The starting design is a 64-residue minibinder that lays three strands and their connecting loops against a YARHG domain-containing protein from Rhodobacterales.

Target: MALSRAFFVLSLALPVLPASADVWEYGEQECNELWFSRNLIMDRAGYCFGSPLGQALFDNANCHGSNVALGAENTRQVERIRALEAQIGCKVNTGQTWLDVPNMDGLRRLRDMALPDNGASACTWAGAPLPYYDGYSAGAQVIGQINVGDRIGFGWIGEGDWTVIAVGGQSVIGWVNFSNSNFEQSCADWAG

Starting design: MELTLKFYEDYALYSASIIINDGKTMRQFSVPAETEEDRELAEEAFEKVKPVLEELYRRLEERR

A model of the two together, with the target as the first chain:
């Protein structure tokens, strides 16, 4: 009597593990991204940076001064970023001339800033193509498209039906509106 | 002047950046690094580019 046929090797029948997001405490990387994004808004408004770091990362040619007009949406974004910086206790050294930001190029392309969350996940897109934008507010422009097979990363705070993704292989980040999409059903091979 | 190649694992995605810091400005150029082959290509490219950029910056400083 051969009882050894118990495919109870079971490895084939094991439940599919749920997608998991890595969760961590906020740290230096998030502080650097927040500092960068907040000051990108200031730079675009014509702020004249006095610190070595601001001068190293942003163009101070033709800046306007230290009293710049942001408008309502940019003011809201700056205040949300400052609040998160305060919550974390960020201590960015503005006396240095470098800042460790993983995808500074991608952040520079955004119209509406991506605020880092303290968790991340990724998946492989299997749905219909979806555009991604440089922002979620009025005037946002399409900057690319996710297609089947693209590796999509998550780890930023959303705005309503909008969320931020990173697209692997293209070194970009952008805003996607998921209000009319089966996002959870359209993404596979989740990792965190 | 300092040239650095740095790899990131961020949001379950991988990237690489060539970082140029000349003591006053910083520039970053990001490239894909999702696979090990991608990362090897980035290392190879960096090794070729680094001495060229170092020589360029040295010569520019001499001309000031």
């Amino acid at each position: 009597m051969a009882l050894s046929r118990a495919f109870f090797v079971l490895s084939l029948a094991l439940p599919v593990l749920p997608a998991s997001a890595d969760v961590w405490e906020y740290g230096e990387q998030e502080c650097n991204e927040l500092w960068f994004s907040r000051n990108l808004i200031m730079d675009r408004a014509g702020y004249c940076f006095g610190s070595p770091l601001g001068q190293a990362l942003f163009d101070n040619a033709n800046c306007h001064g230290s009293n710049v007009a942001l408008g309502a949406e940019n003011t809201r974004q700056v205040e949300r970023i400052r609040a998160l910086e305060a919550q974390i206790g960020c201590k960015v050294n503005t006396g240095q001339t470098w800042l460790d930001v993983p995808n500074m190029d991608g952040l520079r392309r955004l119209r509406d800033m991506a605020l880092p969350d303290n968790g991340a996940s990724a998946c492989t897109w299997a749905g219909a193509p979806l555009p991604y934008y440089d922002g979620y507010s009025a005037g946002a422009q399409v900057i690319g498209q996710i297609n089947v097979g693209d590796r999509i990363g998550f780890g930023w705070i959303g705005e309503g039906d909008w969320t931020v993704i990173a697209v692997g292989g293209q070194s970009v980040i952008g805003w996607v509106n998921f209000s009319n999409s089966n996002f959870e059903q359209s993404c596979a091979d989740w990792a965190g | 002047m300092e040239l650095t190649l740095k790899f990131y694992e961020d949001y379950a995605l991988y990237s690489a950046s060539i970082i140029i810091n000349d003591g006053k400005t910083m520039r970053q150029f990001s490239v894909p690094a999702e696979t090990e082959e991608d990362r090897e290509l980035a290392e190879e490219a960096f090794e070729k580019v680094k001495p060229v950029l170092e020589e360029l910056y040295r010569r520019l400083e001499e001309r000031r």

The binder's Lys6 forms a salt bridge with target Asp100, its Met26 nestles against target Leu57 and Trp98, and its Gln28 hydrogen-bonds to the target backbone. All structures and outcomes here are computed, not measured. Each candidate makes substitutions in the parent sequence, the best binder so far.

What happens to predicted binding with alanine 12 to lysine and glycine 23 to proline?

Result: It is greatly impaired. Binder Ala12 sat against target Ser121 and Ala122, and the candidate cannot be placed reliably. Lysine may crowd that spot, or proline may distort its own loop.

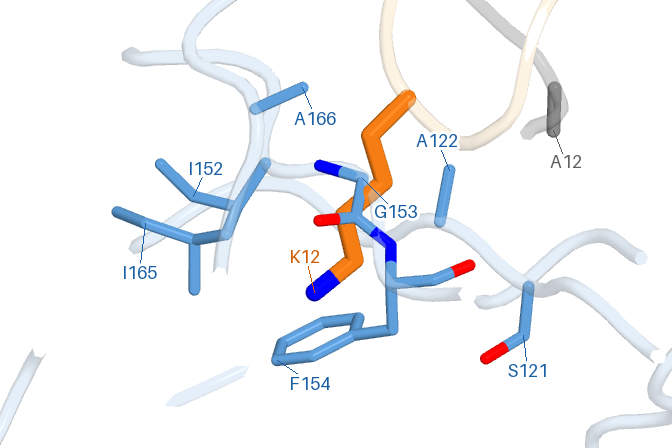
Alanine 12 to lysine, overlaid on the parent pose near target Ser121 and Ala122, with the old side chain gray, the new orange and target residues blue. The close-ups each come from a single predicted structure, whose polar contacts are dashed; only those that persist from model to model count as bonds in the text.

Does arginine 27 to phenylalanine with glutamate 34 to aspartate leave less affinity?

Result: No, predicted affinity is about the same. Binder Asp34 gains a hydrogen bond to the backbone of target Gly169, while Phe27 finds no lasting partner. Neither substitution is kept.

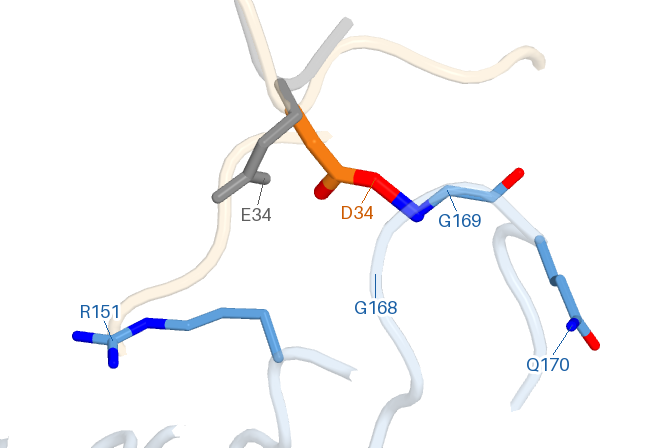
Glutamate 34 to aspartate, near target Gly168 and Gly169.

Do leucine 13 to phenylalanine, threonine 25 to isoleucine and glutamine 28 to glutamate make a weaker or stronger partner?

Result: Much weaker, the prediction suggests, with no dependable binding pose. Glutamate cannot donate the hydrogen bonds that glutamine offers the backbone of target Val101 and Met104, which is one possible cause.

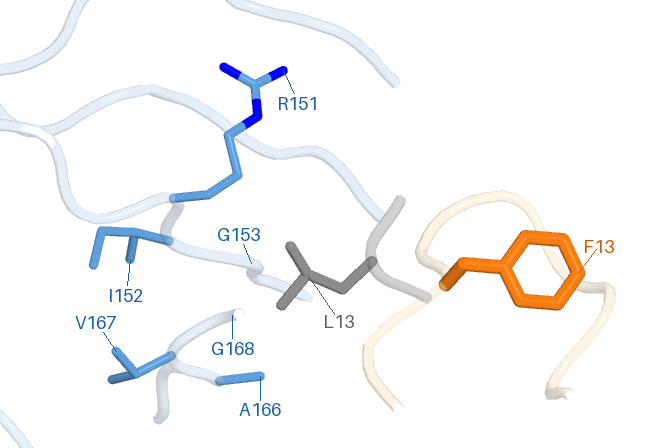
Leucine 13 to phenylalanine, overlaid on the parent pose near target Arg151 and Ala166.

Consider threonine 4 to arginine, aspartate 10 to arginine and leucine 13 to phenylalanine. Do they raise, lower or preserve predicted binding?

Result: They raise it, and this becomes the parent sequence. Binder Asp10 sat near a like charge, target Glu33, whereas Arg10 forms salt bridges with target Glu30 and Glu33. Binder Arg4 reaches target Trp98, and the larger Phe13 adds target Ile152 and Gly169. Better charge matching and fuller packing may both contribute.

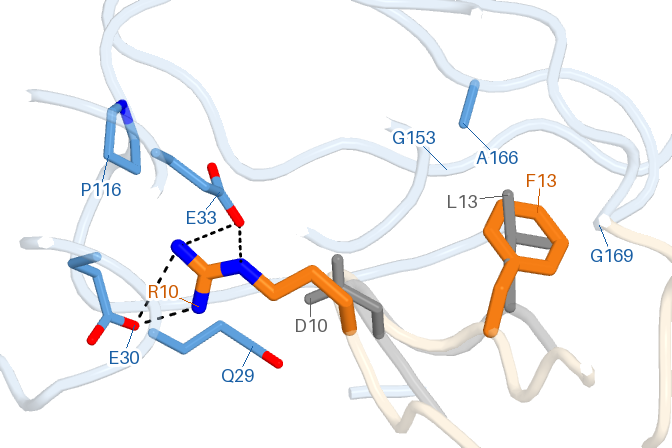
Leucine 13 to phenylalanine and aspartate 10 to arginine, with target Glu30, Glu33 and Ala166.

After glutamate 2 to aspartate and lysine 6 to tyrosine, does binding go down?

Result: Yes, predicted binding drops sharply. Tyrosine gives up the salt bridge to target Asp100, and the shorter aspartate loses a hydrogen bond to target Trp98. Tyrosine's new packing against that tryptophan apparently cannot compensate.

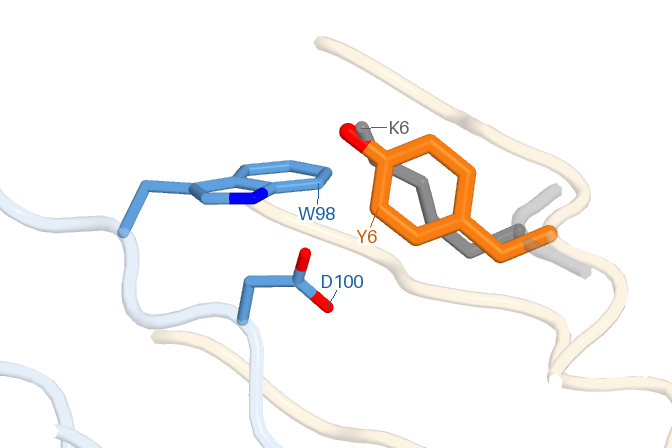
Lysine 6 to tyrosine, near target Trp98 and Asp100.

Which way does predicted affinity move with tyrosine 11 to arginine and methionine 26 to proline?

Result: Far downward, with no convincing pose. The candidate removes a ring that lay against target Phe154 and Trp156. Proline also lacks a backbone NH, which may disrupt pairing with target Ala56.

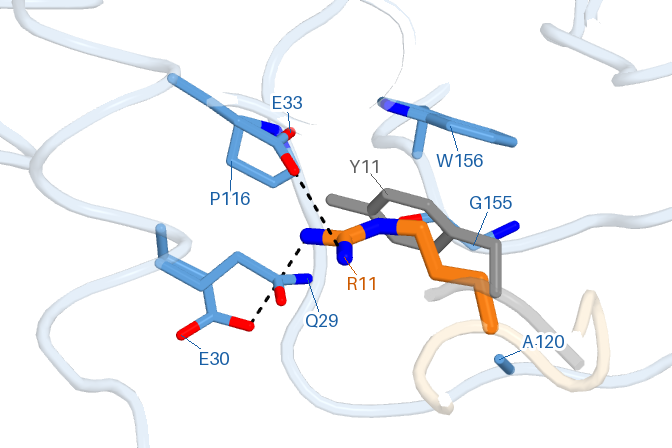
Tyrosine 11 to arginine, near target Glu33 and Trp156.

How does binding fare with tyrosine 11 to histidine and glutamine 28 to isoleucine?

Result: It is predicted to suffer badly, and the binder's placement becomes uncertain. Isoleucine cannot reproduce glutamine's side-chain hydrogen bonds, and histidine may fit poorly beside target Trp156.

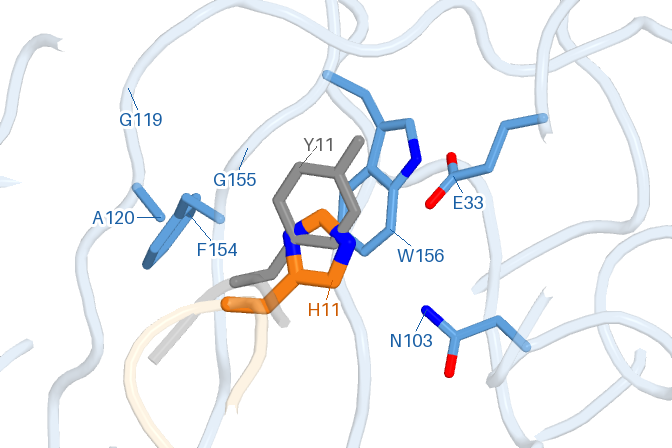
Tyrosine 11 to histidine, near target Phe154 and Trp156.

Does a candidate with tyrosine 11 to phenylalanine, isoleucine 19 to tyrosine and proline 32 to alanine retain less affinity?

Result: Yes, it is predicted to retain less. Binder Phe11 lacks the hydroxyl that bonded to target Glu33, and Ala32 only grazes target Gly169. The decline comes despite new hydrogen bonds from binder Tyr19 to target Asp100 and Val101.

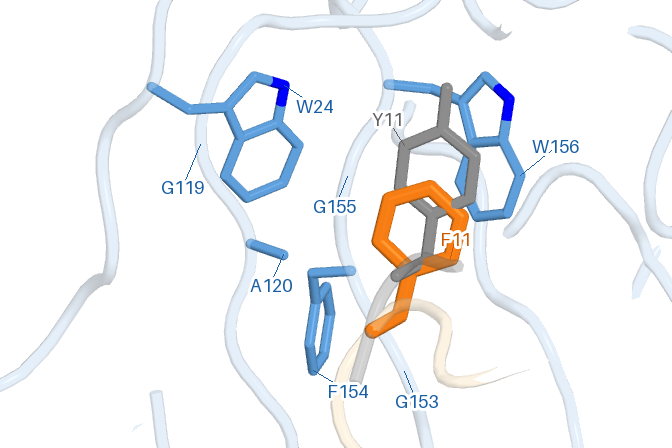
Tyrosine 11 to phenylalanine, near target Ala120 and Trp156.

Is the binder a weaker or stronger partner with glutamate 2 to leucine and glutamine 28 to methionine?

Result: Weaker, as modelled. Methionine still touches target Met104 but forfeits hydrogen bonds to the backbone there, and leucine lets go of target Trp98. Both polar side chains may have been useful.

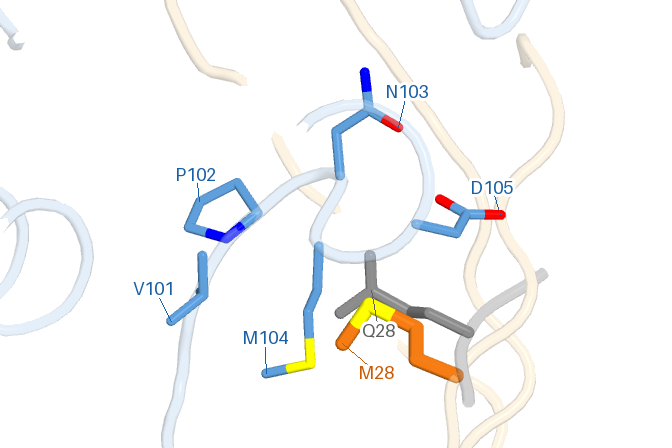
Glutamine 28 to methionine, near target Val101 and Met104.

Take serine 30 to threonine and proline 32 to threonine. Is binding raised, lowered or preserved?

Result: Roughly preserved, in the prediction. Hydrogen bonds form to target Ser171 and Gly169, while binder Tyr11 loses contact with target Phe154. The parent sequence stays.

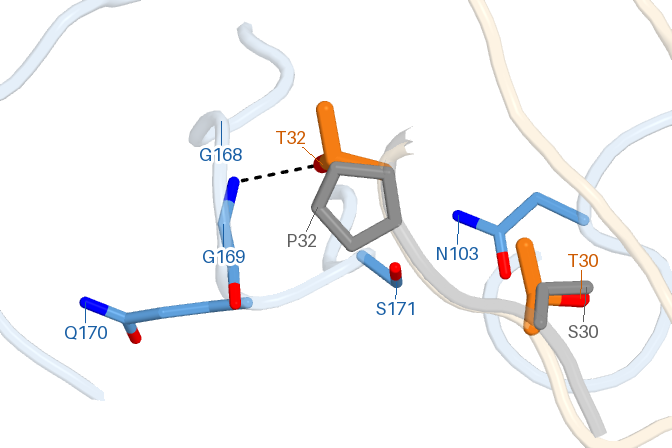
Proline 32 and serine 30, each changed to threonine, near target Gly169 and Ser171.

Does predicted binding fall after methionine 26 to phenylalanine and alanine 45 to leucine?

Result: Yes, it falls. Phenylalanine keeps methionine's contacts and binder Leu45 makes no steady ones, so local contacts don't explain it. Elsewhere, binder Tyr11 loses some packing and Thr25 its backbone bond to target Ala56, suggesting a shifted fit.

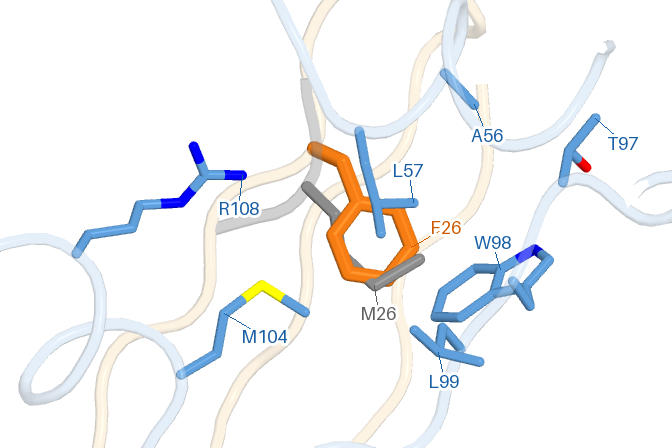
Methionine 26 to phenylalanine, near target Leu57, Trp98 and Met104.

Where does predicted affinity go with tyrosine 8 to phenylalanine and threonine 25 to isoleucine?

Result: Upward, and both substitutions carry forward. Binder Phe8 trades a hydrogen bond to target Asp100 for packing against target Val101. Binder Ile25 keeps the backbone bond to target Ala56, drops a bond to target Leu57 and rests on target Arg108. Nonpolar contact seems to repay the lost bonds.

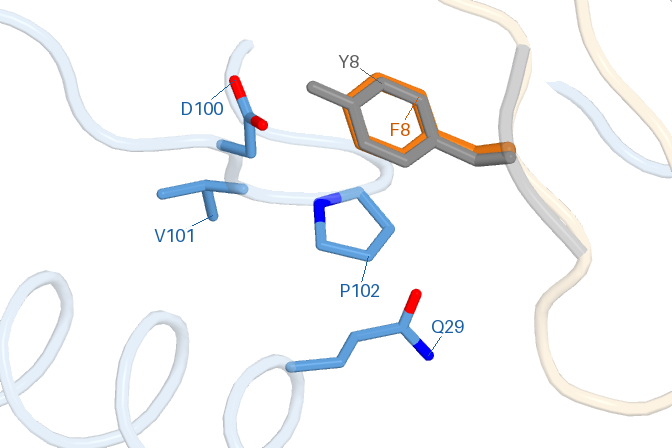
Tyrosine 8 to phenylalanine, near target Asp100, Val101 and Pro102.

What do tyrosine 11 to threonine and tyrosine 14 to methionine do to binding?

Result: Predicted binding improves, giving a new parent sequence. Binder Thr11 loses the hydrogen bond to target Glu33 but fits against target Gly153, Phe154 and Trp156. Binder Arg10 leaves target Glu30 for Gly155 and Trp156, perhaps because its smaller neighbor makes room. Binder Met14 has no stable target contact, though it could act indirectly.

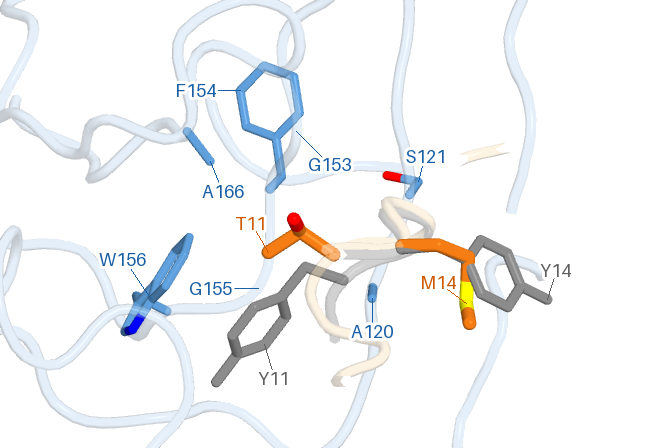
Tyrosine 11 to threonine and tyrosine 14 to methionine, with target Gly153, Phe154 and Trp156.

Is less affinity retained with arginine 10 to methionine and proline 32 to phenylalanine?

Result: Yes, far less is predicted. Methionine loses the salt bridge to target Glu33 and the hydrogen bond to target Gly155, and binder Thr11 sheds packing too. These losses probably outweigh phenylalanine's new contacts around target Val167.

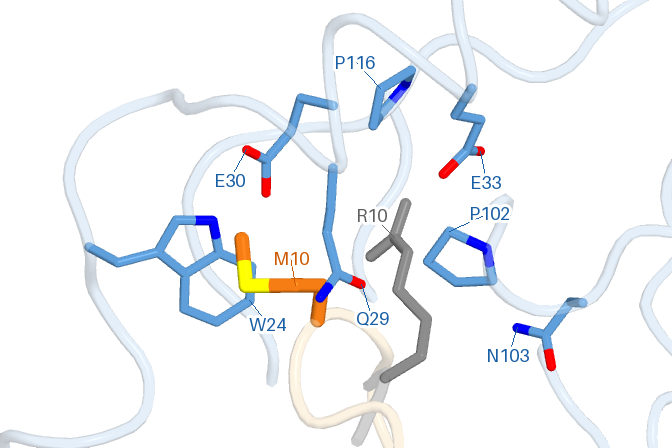
Arginine 10 to methionine, near target Gln29, Glu30 and Glu33.

Do alanine 12 to valine, phenylalanine 29 to histidine and serine 30 to leucine weaken or strengthen the partnership?

Result: They are predicted to weaken it greatly, leaving no trustworthy pose. All three original residues only brushed the target, so lost contacts explain little. Crowding or a disturbed fold is possible.

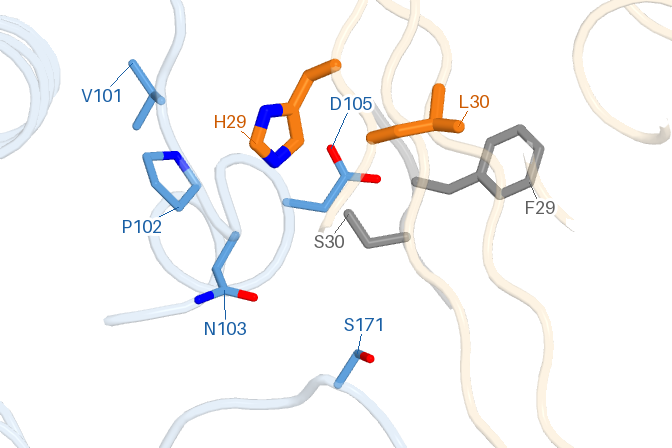
Phenylalanine 29 to histidine and serine 30 to leucine, overlaid on the parent pose near target Asp105 and Ser171.

In which direction does affinity move with phenylalanine 8 to leucine, arginine 27 to histidine and glutamate 34 to methionine?

Result: Steeply downward, as computed. Binder Leu8 no longer reaches target Val101, and binder Phe13 slips off target Ala122. The other two substituted positions make no consistent target contact before or after, so the lost ring is the likeliest cause.

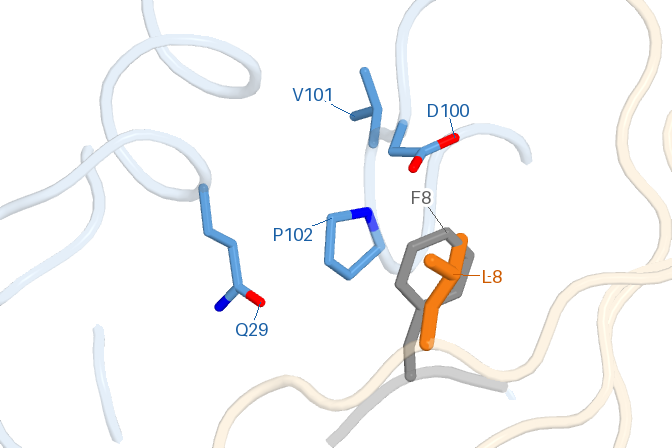
Phenylalanine 8 to leucine, near target Val101 and Pro102.

The best design, predicted to bind far better than the start, combines threonine 4 to arginine, tyrosine 8 to phenylalanine, aspartate 10 to arginine, tyrosine 11 to threonine, leucine 13 to phenylalanine, tyrosine 14 to methionine and threonine 25 to isoleucine.

Final design: MELRLKFFERTAFMSASIIINDGKIMRQFSVPAETEEDRELAEEAFEKVKPVLEELYRRLEERR

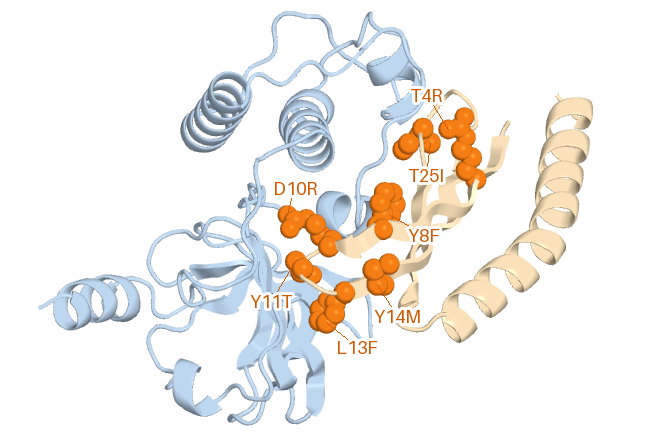
The final complex, with the target pale blue, the binder pale orange and side chains that differ from the start as orange spheres.

Because substitutions came in groups, preferences at single positions are inferences. The predictions favor positive charges facing the target's acids: binder Lys6 at target Asp100, and binder Arg10 at target Glu33. They favor aromatic rings at binder position 8, over target Val101 and Pro102, and position 13, over target Gly153 and Ala166, with a compact threonine at position 11.

The binder's Glu2, Arg4, Ile19, Asn21 and flexible Met26 gather around target Trp98, while its nonpolar Ile25 and Met26 pair backbone to backbone with target Ala56. Binder Gln28 supplies an amide for the backbone of target Val101, Asn103 and Met104, and every candidate replacing it fares worse. The predictions also discourage removing the binder's charges at 6 and 10, losing the ring at 8, enlarging Ala12, or putting proline at 23 or 26. Extra hydrogen bonds around target Gly169 bring no clear predicted gain.